# Side-chain swaps in a minibinder for the USG-1 protein homolog

The target is the USG-1 protein homolog (usg) from Azotobacter vinelandii: MSPAIDIAIVGATGTVGAAIVEILEERDFPVGQLHLLASPASAGKSVSFKGRNLRVKSIEAFDFAQVRLVFFAAGQAVTRQYASQARAAGCMLVDLSGALPLQQAPRVVAEVNPQVLEKLEAPCQVTSPASQVVALALALAPLRPLVRWRHLGVTACLPVSSLGREGVAELARQTTELLNGRPPKPRFFDRQIAFNLLGRVGDSDTAGHTGLERRLVEESRQVLDAPELKISVTCLMAPVFFGDSLSLAVQASQAIDPSAVRAALERAPGLELIEPDDCPTVIGDAVGQDVAYVGRVRTGVDDACELDLWIASDNVRKGSALNAVQLAELLIKQGR

The starting design is a helical minibinder of 97 residues: SEDQVMELFYRALRIWFIAFRLMRQGDKEGAIKKLEEAKKIFEEIKRLDPSNPEIKELVKKIDELIEEVKRGDPNALEKVEEFLTELFEILYELMES

This is the structural model for those sequences.
């Protein structure tokens, strides 16, 4: 049995934080003391873990010297506020927010670039990338030996849960308002999301790109070890509660053999290839699963050097909490 | 509290989508397990808001639905899907209170 390790989960009451707790139990992670941290407003709630009730504590007075491993499963502001304290206390950090710089806390997908963890100086800092990057990397990494890549086009259809519980509440509220014959009153979004698509997630910079779109470019290059790869990203908000859906278009320098691609995807870790005459969906396939689903694998209409495919993935589980726990497992296995 | 009820409702909603997926995949036993998990959450919501007749009725409907899935009712998948509309209506009422 591996030695037990004391752990803190920052953001333990959020959707992703709760999923981390569940996954630590499911995988029988060697947990010593488990400290569940949240804002003062959330403090005092009980969370079950291995038949015990654990009380959620306020992060404000927490002494990180008590733990060896910290999951940052809250927003970027919280990671920026507390990550230095945790590092100064000697903690390994697994950040899910993306607040830490790429050079300081590299982005790692457990099935794609785990060797990056071997190069980290103690105390290790690593980031589980945006859930959309986890999904696209699982599908694209197996294809890297097959084709020389020139360009990657990504359309990412984000669920409202990617913006947290307020996003989920807003979609539910607006849907109910419309079904009851009432005009929807947007409160969290600046307009109607129910029965609609919002072609932008977050504010654009002066060149017209959102922070999330730039994040997906930077993180994808790092995870795929492809710093020269040209990447175009559009993130849209879909009226979907849970699960990322991605359209990927890969342009290669040579003609692509779809049979070789499907064979590689069939064997890819963390990935399930859907049957050729079907298409994966978040609700029908991906939500609650430990793998991402890929389908609609085909060459371009007029271009044998283009490969198009579709991904459905659980943004909360595989795309976030599960990948983060897998990174922690790899760090422990390395004796860290 | 109202935040606690909403938290539990969001958890139940996610579990319901998982149950729906399992039914579409023909995983009857997995679907029953998830529907029973959702029922437990709605029972906790009922404890927190015991006078709400819609929550009380919801728990009864989940019991009926679980039995239909166990029997292999050919319409069970459609009923699980239709139940989502009812969940959204209840969620709306909870948000308005």
């Amino acid at each position: 049995m591996s030695p037990a390790i004391d752990i803190a989960i920052v953001g333990a009451t959020g959707t992703v934080g709760a999923a981390i707790v569940e996954i630590l139990e499911e995988r029988d992670f060697p947990v010593g003391q488990l400290h569940l941290l949240a804002s003062p407003a959330s403090a005092g709630k009980s969370v079950s873990f291995k038949g015990r009730n654990l009380r959620v504590k306020s992060i404000e007075a927490f002494d990180f010297a008590q733990v060896r491993l910290v999951f940052f499963a809250a927003g970027q502001a919280v990671t920026r506020q507390y990550a230095s304290q945790a590092r100064a206390a000697g903690c390994m950090l697994v950040d899910l927010s993306g607040a830490l710089p790429l050079q300081q806390a590299p982005r790692v997908v457990a099935e794609v670039n785990p060797q990056v963890l071997e190069k980290l100086e103690a105390p290790c800092q690593v980031t589980s990338p945006a859930s959309q990057v986890v999904a696209l990397a699982l599908a694209l990494a197996p294809l890297r030996p097959l084709v020389r890549w020139r360009h990657l086009g990504v359309t990412a259809c984000l669920p409202v849960s990617s913006l947290g519980r307020e996003g989920v509440a807003e979609l539910a509220r607006q849907t109910t308002e419309l079904l009851n014959g009432r005009p929807p009153k947007p409160r969290f979004f600046d307009r109607q999301i129910a029965f609609n698509l919002l072609g932008r997630v977050g504010d654009s910079d002066t060149a017209g790109h959102t922070g999330l779109e730039r994040r997906l470019v930077e993180e994808s290059r790092q995870v795929l070890d492809a710093p020269e790869l040209k990447i175009s990203v559009t993130c849209l908000m879909a009226p979907v509660f849970f699960g990322d859906s991605l359209s990927l278009a890969v342009q290669a320098s040579q003609a692509i053999d779809p049979s070789a691609v499907r064979a590689a995807l069939e064997r890819a870790p963390g990935l399930e290839l859907i049957e050729p005459d079907d298409c994966p969906t978040v609700i029908g396939d991906a939500v609650g699963q430990d793998v991402a689903y890929v389908g609609r694998v085909r060459t371009g209409v007029d271009d044998a050097c283009e490969l198009d495919l579709w991904i459905a993935s659980d943004n909360v589980r595989k795309g976030s909490a599960l990948n983060a726990v897998q990174l922690a497992e790899l760090l422990i296995k390395q004796g860290r | 509290s109202e935040d606690q009820v909403m938290e539990l409702f969001y958890r139940a909603l996610r579990i319901w989508f998982i149950a729906f997926r399992l039914m579409r995949q023909g995983d009857k036993e997995g679907a029953i397990k998830k529907l029973e998990e959702a029922k437990k959450i709605f029972e906790e919501i009922k404890r927190l808001d015991p006078s709400n007749p819609e929550i009380k009725e919801l728990v009864k409907k989940i019991d009926e639905l679980i039995e239909e899935v166990k029997r292999g009712d050919p319409n069970a998948l459609e009923k699980v899907e239709e139940f989502l509309t009812e969940l959204f209506e209840i969620l709306y009422e909870l948000m308005e209170s």

The site on the target includes a helical stretch bearing Arg165, Val168, Ala169, Ala172 and Arg173. Loops add the hydrophobic Phe241, Phe242 and Ile283, along with the charged Arg187, Asp285 and Asp314. All structures and binding effects described here are computed predictions, not measurements.

## Tyr92Ala

The starting design is the first baseline, and it has no reliable docking position from which to read contacts. What happens when Tyr92, on binder helix 4, shrinks to alanine?

No difference is expected. The design fares just as poorly and still docks uncertainly, so Tyr92 stays.

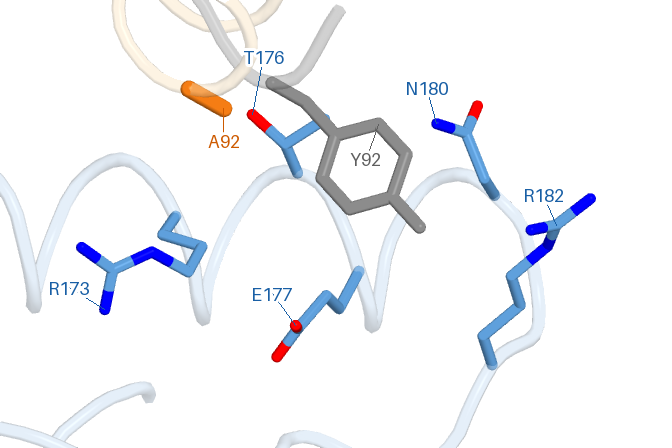
Tyr92Ala is shown with the old side chain in gray, the new one in orange, and target residues including Arg173, Thr176 and Glu177 in blue. Each close-up shows one of several predicted models, with close polar atoms joined by dashes; the text counts only contacts that most of the models share.

## Arg14His

Arg14, on binder helix 1, likewise has no assignable partner. How does the shorter, mostly neutral histidine compare?

The prediction is equally poor, and Arg14 stays. With neither version reliably placed, the comparison says little about what this position needs.

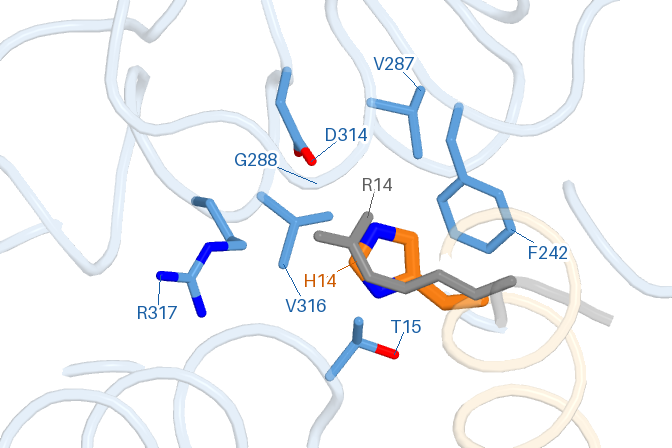
Arg14His appears with target residues including Phe242, Val287 and Asp314.

## Leu91Phe

Leu91 sits on binder helix 4, also without defined contacts. What does an aromatic ring do here?

This swap is expected to help greatly, and the design becomes the baseline. The binder now takes a definite position, with Phe91 against target Ala169 and Ala172. Alanines leave room on a helix surface, and a broad ring probably covers that shallow patch better than leucine can.

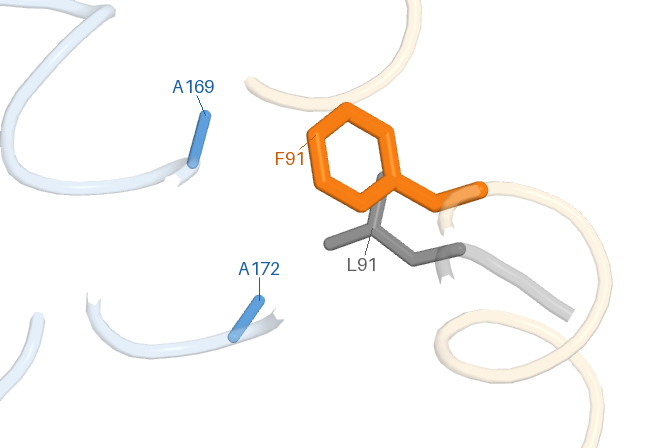
Leu91Phe is shown beside target Ala169 and Ala172.

## Arg14Ala + Phe17Trp + Glu96Trp

In the baseline, binder Arg14 rests on target Phe242 and forms a salt bridge with Asp314. Binder Phe17 meets target Phe241, Phe242 and Ile283, while binder Glu96 pairs with target Arg187. What follows from replacing all three?

The combination is expected to hurt badly and is dropped. Docking becomes uncertain again. Losing two salt bridges or crowding the pocket around binder position 17 could be responsible, but the effects cannot be separated.

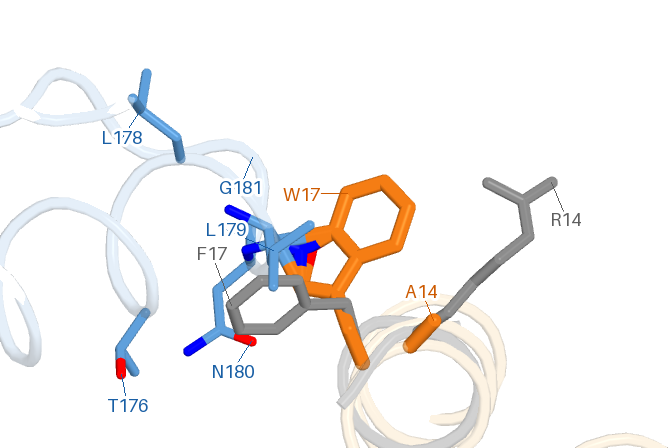
Phe17Trp and Arg14Ala are shown with the old binder laid onto the new pose, near target residues including Thr176, Leu179 and Asn180.

## Phe9Trp + Phe91Leu

Binder Phe9, on helix 1, lies against target Val168 and Ala172, next to the alanine patch under binder Phe91. How does the design fare with one ring enlarged and the other returned to leucine?

These swaps are expected to hurt, so the baseline stands. No dependable binding position remains. Undoing Leu91Phe may be enough to explain that, which leaves the effect of tryptophan unknown.

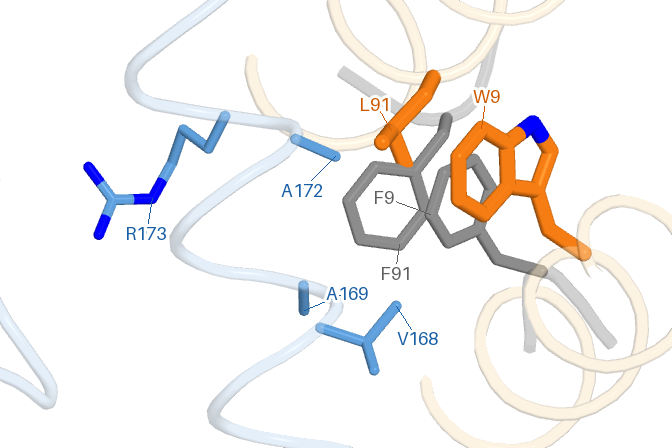
Phe91Leu and Phe9Trp appear with target Val168, Ala169, Ala172 and Arg173.

## Tyr10Phe + Phe91Leu

Binder Tyr10, on helix 1, touches target Thr15, Arg165, Val168 and Phe242. What if it loses its hydroxyl while leucine again replaces the ring over the alanine patch?

Together they are expected to hurt severely, and neither is kept. Once more, a design with Leu91 cannot be placed reliably. The hydroxyl may matter too, but its removal is not tested alone.

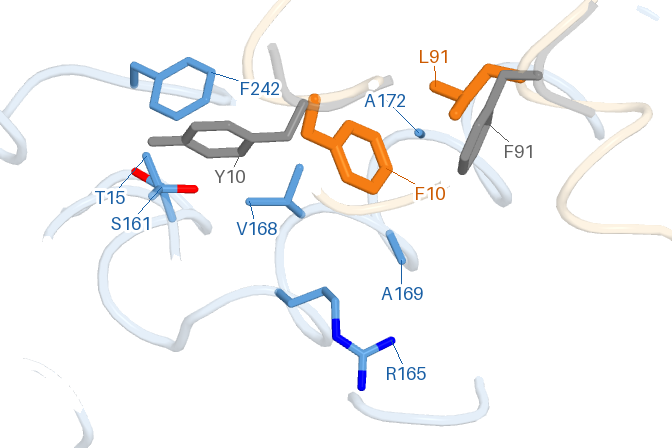
Tyr10Phe and Phe91Leu are shown with target residues including Thr15, Arg165, Ala169, Ala172 and Phe242.

## Lys39Leu + Val59Leu + Lys61Ile

Binder Lys39, on helix 2, and Val59 and Lys61, on helix 3, make no lasting contact with the target. What comes of making them more hydrophobic?

The trio is expected to help and enters the baseline. None of the new side chains engages the target. Elsewhere, binder Met6 gains contact with target Arg165, and binder Arg21 hydrogen-bonds to the backbone of target Asp285. A subtle adjustment of the helical bundle is plausible, though no single swap can be credited.

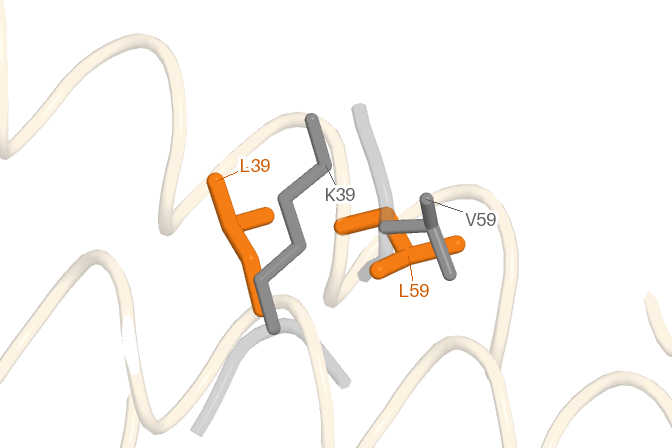
Lys39Leu and Val59Leu are shown with no target residue near enough to draw.

## Leu13Phe + Phe91Ile + Glu96Gln

Binder Leu13, on helix 1, nestles against target Phe241 and Phe242. Binder Phe91 covers the alanine patch, and binder Glu96 pairs with target Arg187. What is the effect of adding a ring at 13, removing one at 91 and neutralizing 96?

This set is expected to hurt greatly and is discarded. The binder loses its defined placement. Isoleucine may cover the alanines as poorly as leucine seems to, although crowding at 13 and the missing charge could also contribute.

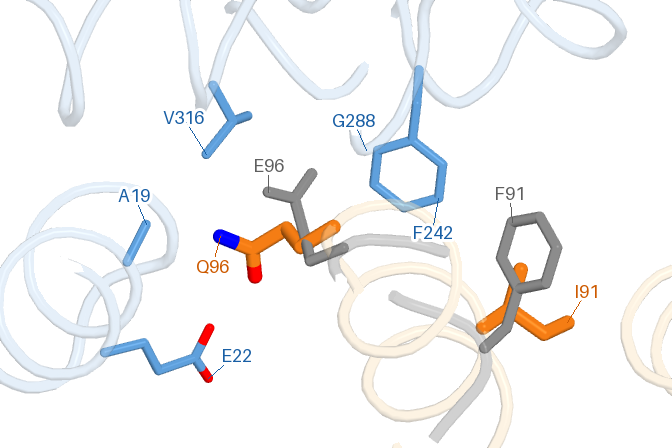
Glu96Gln and Phe91Ile are shown with the old binder laid onto the new pose, near target residues including Ala19, Glu22 and Phe242.

## Ala12Phe + Arg24Met + Phe83Leu

Binder Ala12 and Arg24, on helix 1, and Phe83, on helix 4, have no consistent target partners. How does swapping them change the prediction?

The swaps are expected to help, and all three carry forward. They add no stable contact, and the hydrogen bond from binder Arg21 to target Asp285 disappears. The contacts do not explain this gain.

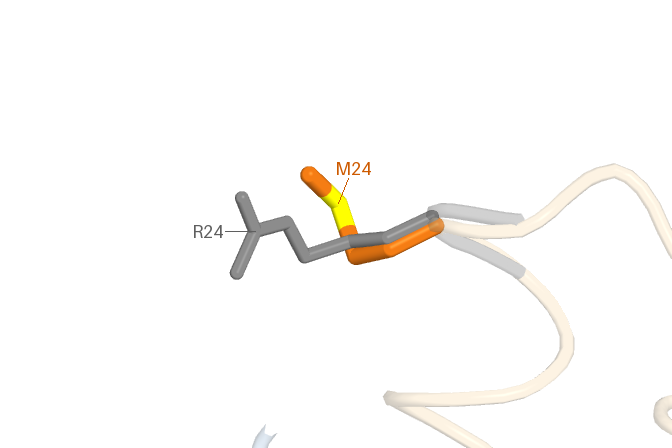
Arg24Met is shown with no target residue within drawing range.

## Thr85Tyr + Met95Glu

On binder helix 4, Thr85 has no regular partner and Met95 only grazes target Arg173. What do a tyrosine and a negative charge bring?

The pair is expected to hurt and is left behind, even though Glu95 forms a salt bridge with target Arg173. Binder Asp3 also gains bridges to target Lys45 and Arg165, but approaches the like-charged Glu166. Binder Arg21 loses its packing against target Asp285 and Gln289. These costs may outweigh the added charge pairs.

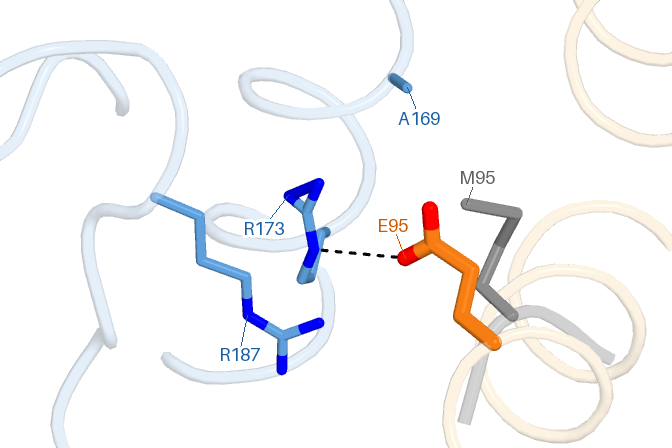
Met95Glu appears with target Ala169, Arg173 and Arg187.

## Glu7Met

Binder Glu7, on helix 1, lies against target Arg165 without forming a salt bridge. How does an uncharged methionine do in its place?

Methionine is expected to help, giving a new baseline. It keeps the contact with target Arg165 and also reaches Thr15. Binder Asp3 gains salt bridges to target Lys45 and Arg165, and binder Arg21 recovers its hydrogen bond to the backbone of target Asp285. The position seems to suit flexible nonpolar packing, with Asp3 supplying the opposite charge for the target's arginine.

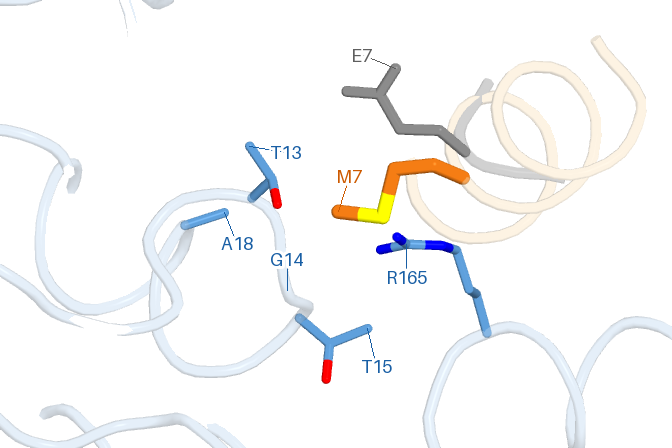
Glu7Met is shown with target Thr13, Gly14, Thr15, Ala18 and Arg165.

## Leu59Val

Binder Leu59, on helix 3, has no lasting target contact. Does restoring the original valine matter?

Little change is expected, and the baseline keeps leucine. Valine also stays off the interface. Binder Glu2 replaces Glu96 as the partner of target Arg187, and binder Tyr92 loses a hydrogen bond to target Glu177. Leucine at 59 appears dispensable in this setting.

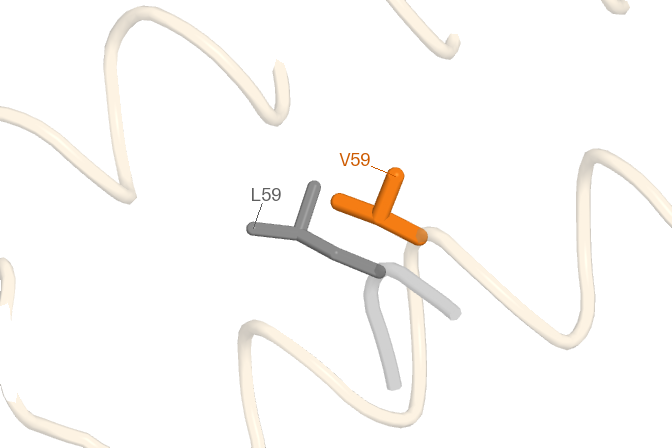
Leu59Val is shown with no target residue close enough to include.

## Val5Leu + Met24Arg + Leu39Lys

Binder Val5 and Met24, on helix 1, and Leu39, on helix 2, lack persistent target contacts. What happens when the first grows and the others regain their original charges?

The result is expected to be about neutral, so the baseline is unchanged. Only Arg24 reaches the target, brushing Ile283. The hydrophobic side chains at 24 and 39 may be unnecessary, though opposing effects could be cancelling.

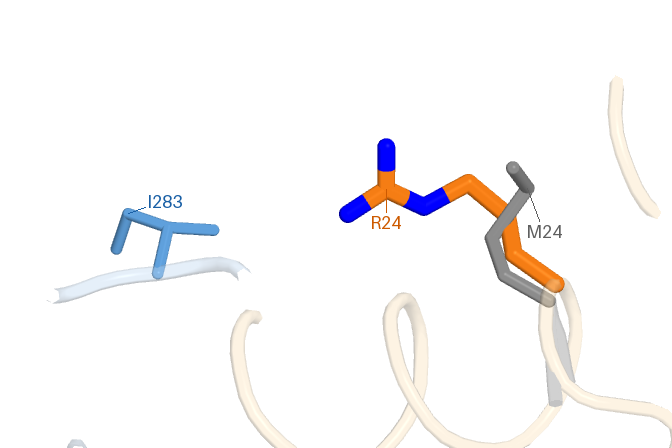
Met24Arg appears beside target Ile283.

## Met6Tyr + Arg14Leu + Gln25Ala

Binder Met6 lies across target Arg165, Glu166 and Ala169. Farther along helix 1, binder Arg14 engages target Phe242 and Asp314, and binder Gln25 skims target Gly284. How does the design respond to replacing all three?

These swaps are expected to hurt a great deal and are not adopted. The binder no longer docks in a reliable way. Leucine cannot replace arginine's salt bridge, and a rigid tyrosine may fit poorly where methionine bends, but neither cause is isolated.

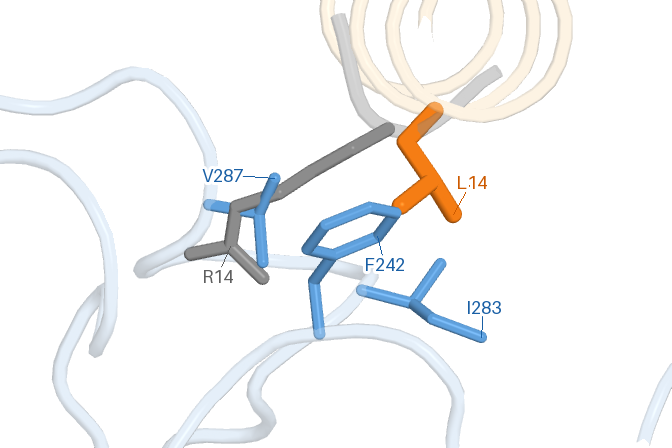
Arg14Leu is shown with the old binder laid onto the new pose, near target Phe242, Ile283 and Val287.

## What this target wants from a binder

The best design is the baseline reached with Glu7Met. It carries Glu7Met + Ala12Phe + Arg24Met + Lys39Leu + Val59Leu + Lys61Ile + Phe83Leu + Leu91Phe, and is predicted to bind far better than the start, through a confidently modelled interface.

Its sequence is: SEDQVMMLFYRFLRIWFIAFRLMMQGDKEGAIKKLEEALKIFEEIKRLDPSNPEIKELLKIIDELIEEVKRGDPNALEKVEELLTELFEIFYELMES

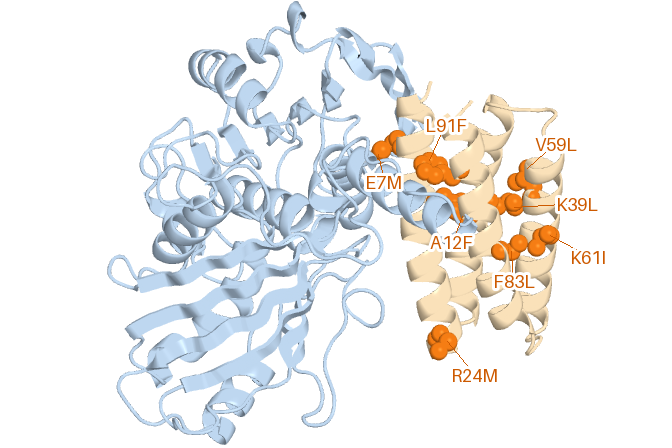
The final complex has the target in pale blue and the binder in pale orange, with side chains that differ from the start as orange spheres.

The predictions favor a hydrophobic face built from binder helices 1 and 4. Single swaps give the clearest support to phenylalanine at 91, over target Ala169 and Ala172, and methionine at 7, against target Thr15 and Arg165. Binder Tyr10, Leu13, Phe17 and Phe88 gather around the target's Phe241 and Phe242, while binder Ile18 meets target Val287 and Gly288. Binder Met6, Phe9, Tyr92 and Met95 lay flexible or aromatic side chains along the target's helical stretch.

Around that face, the favored design has matched polar partners. Binder Asp3 pairs with target Lys45 and Arg165, binder Arg14 with target Asp314, and binder Glu96 with target Arg187. Binder Arg21 hydrogen-bonds to the target backbone at Asp285 and Val287, and binder Glu89 and Tyr92 bond to target Asn180 and Glu177, respectively.

The predictions disfavor leucine at 91. With less certainty, since the swaps come in groups, they also disfavor isoleucine there, bulkier rings at 6, 9, 13 and 17, and loss of charge at 14 or 96. Extra salt bridges do not guarantee better predicted binding, whereas positions away from the interface can improve it and are worth exploring.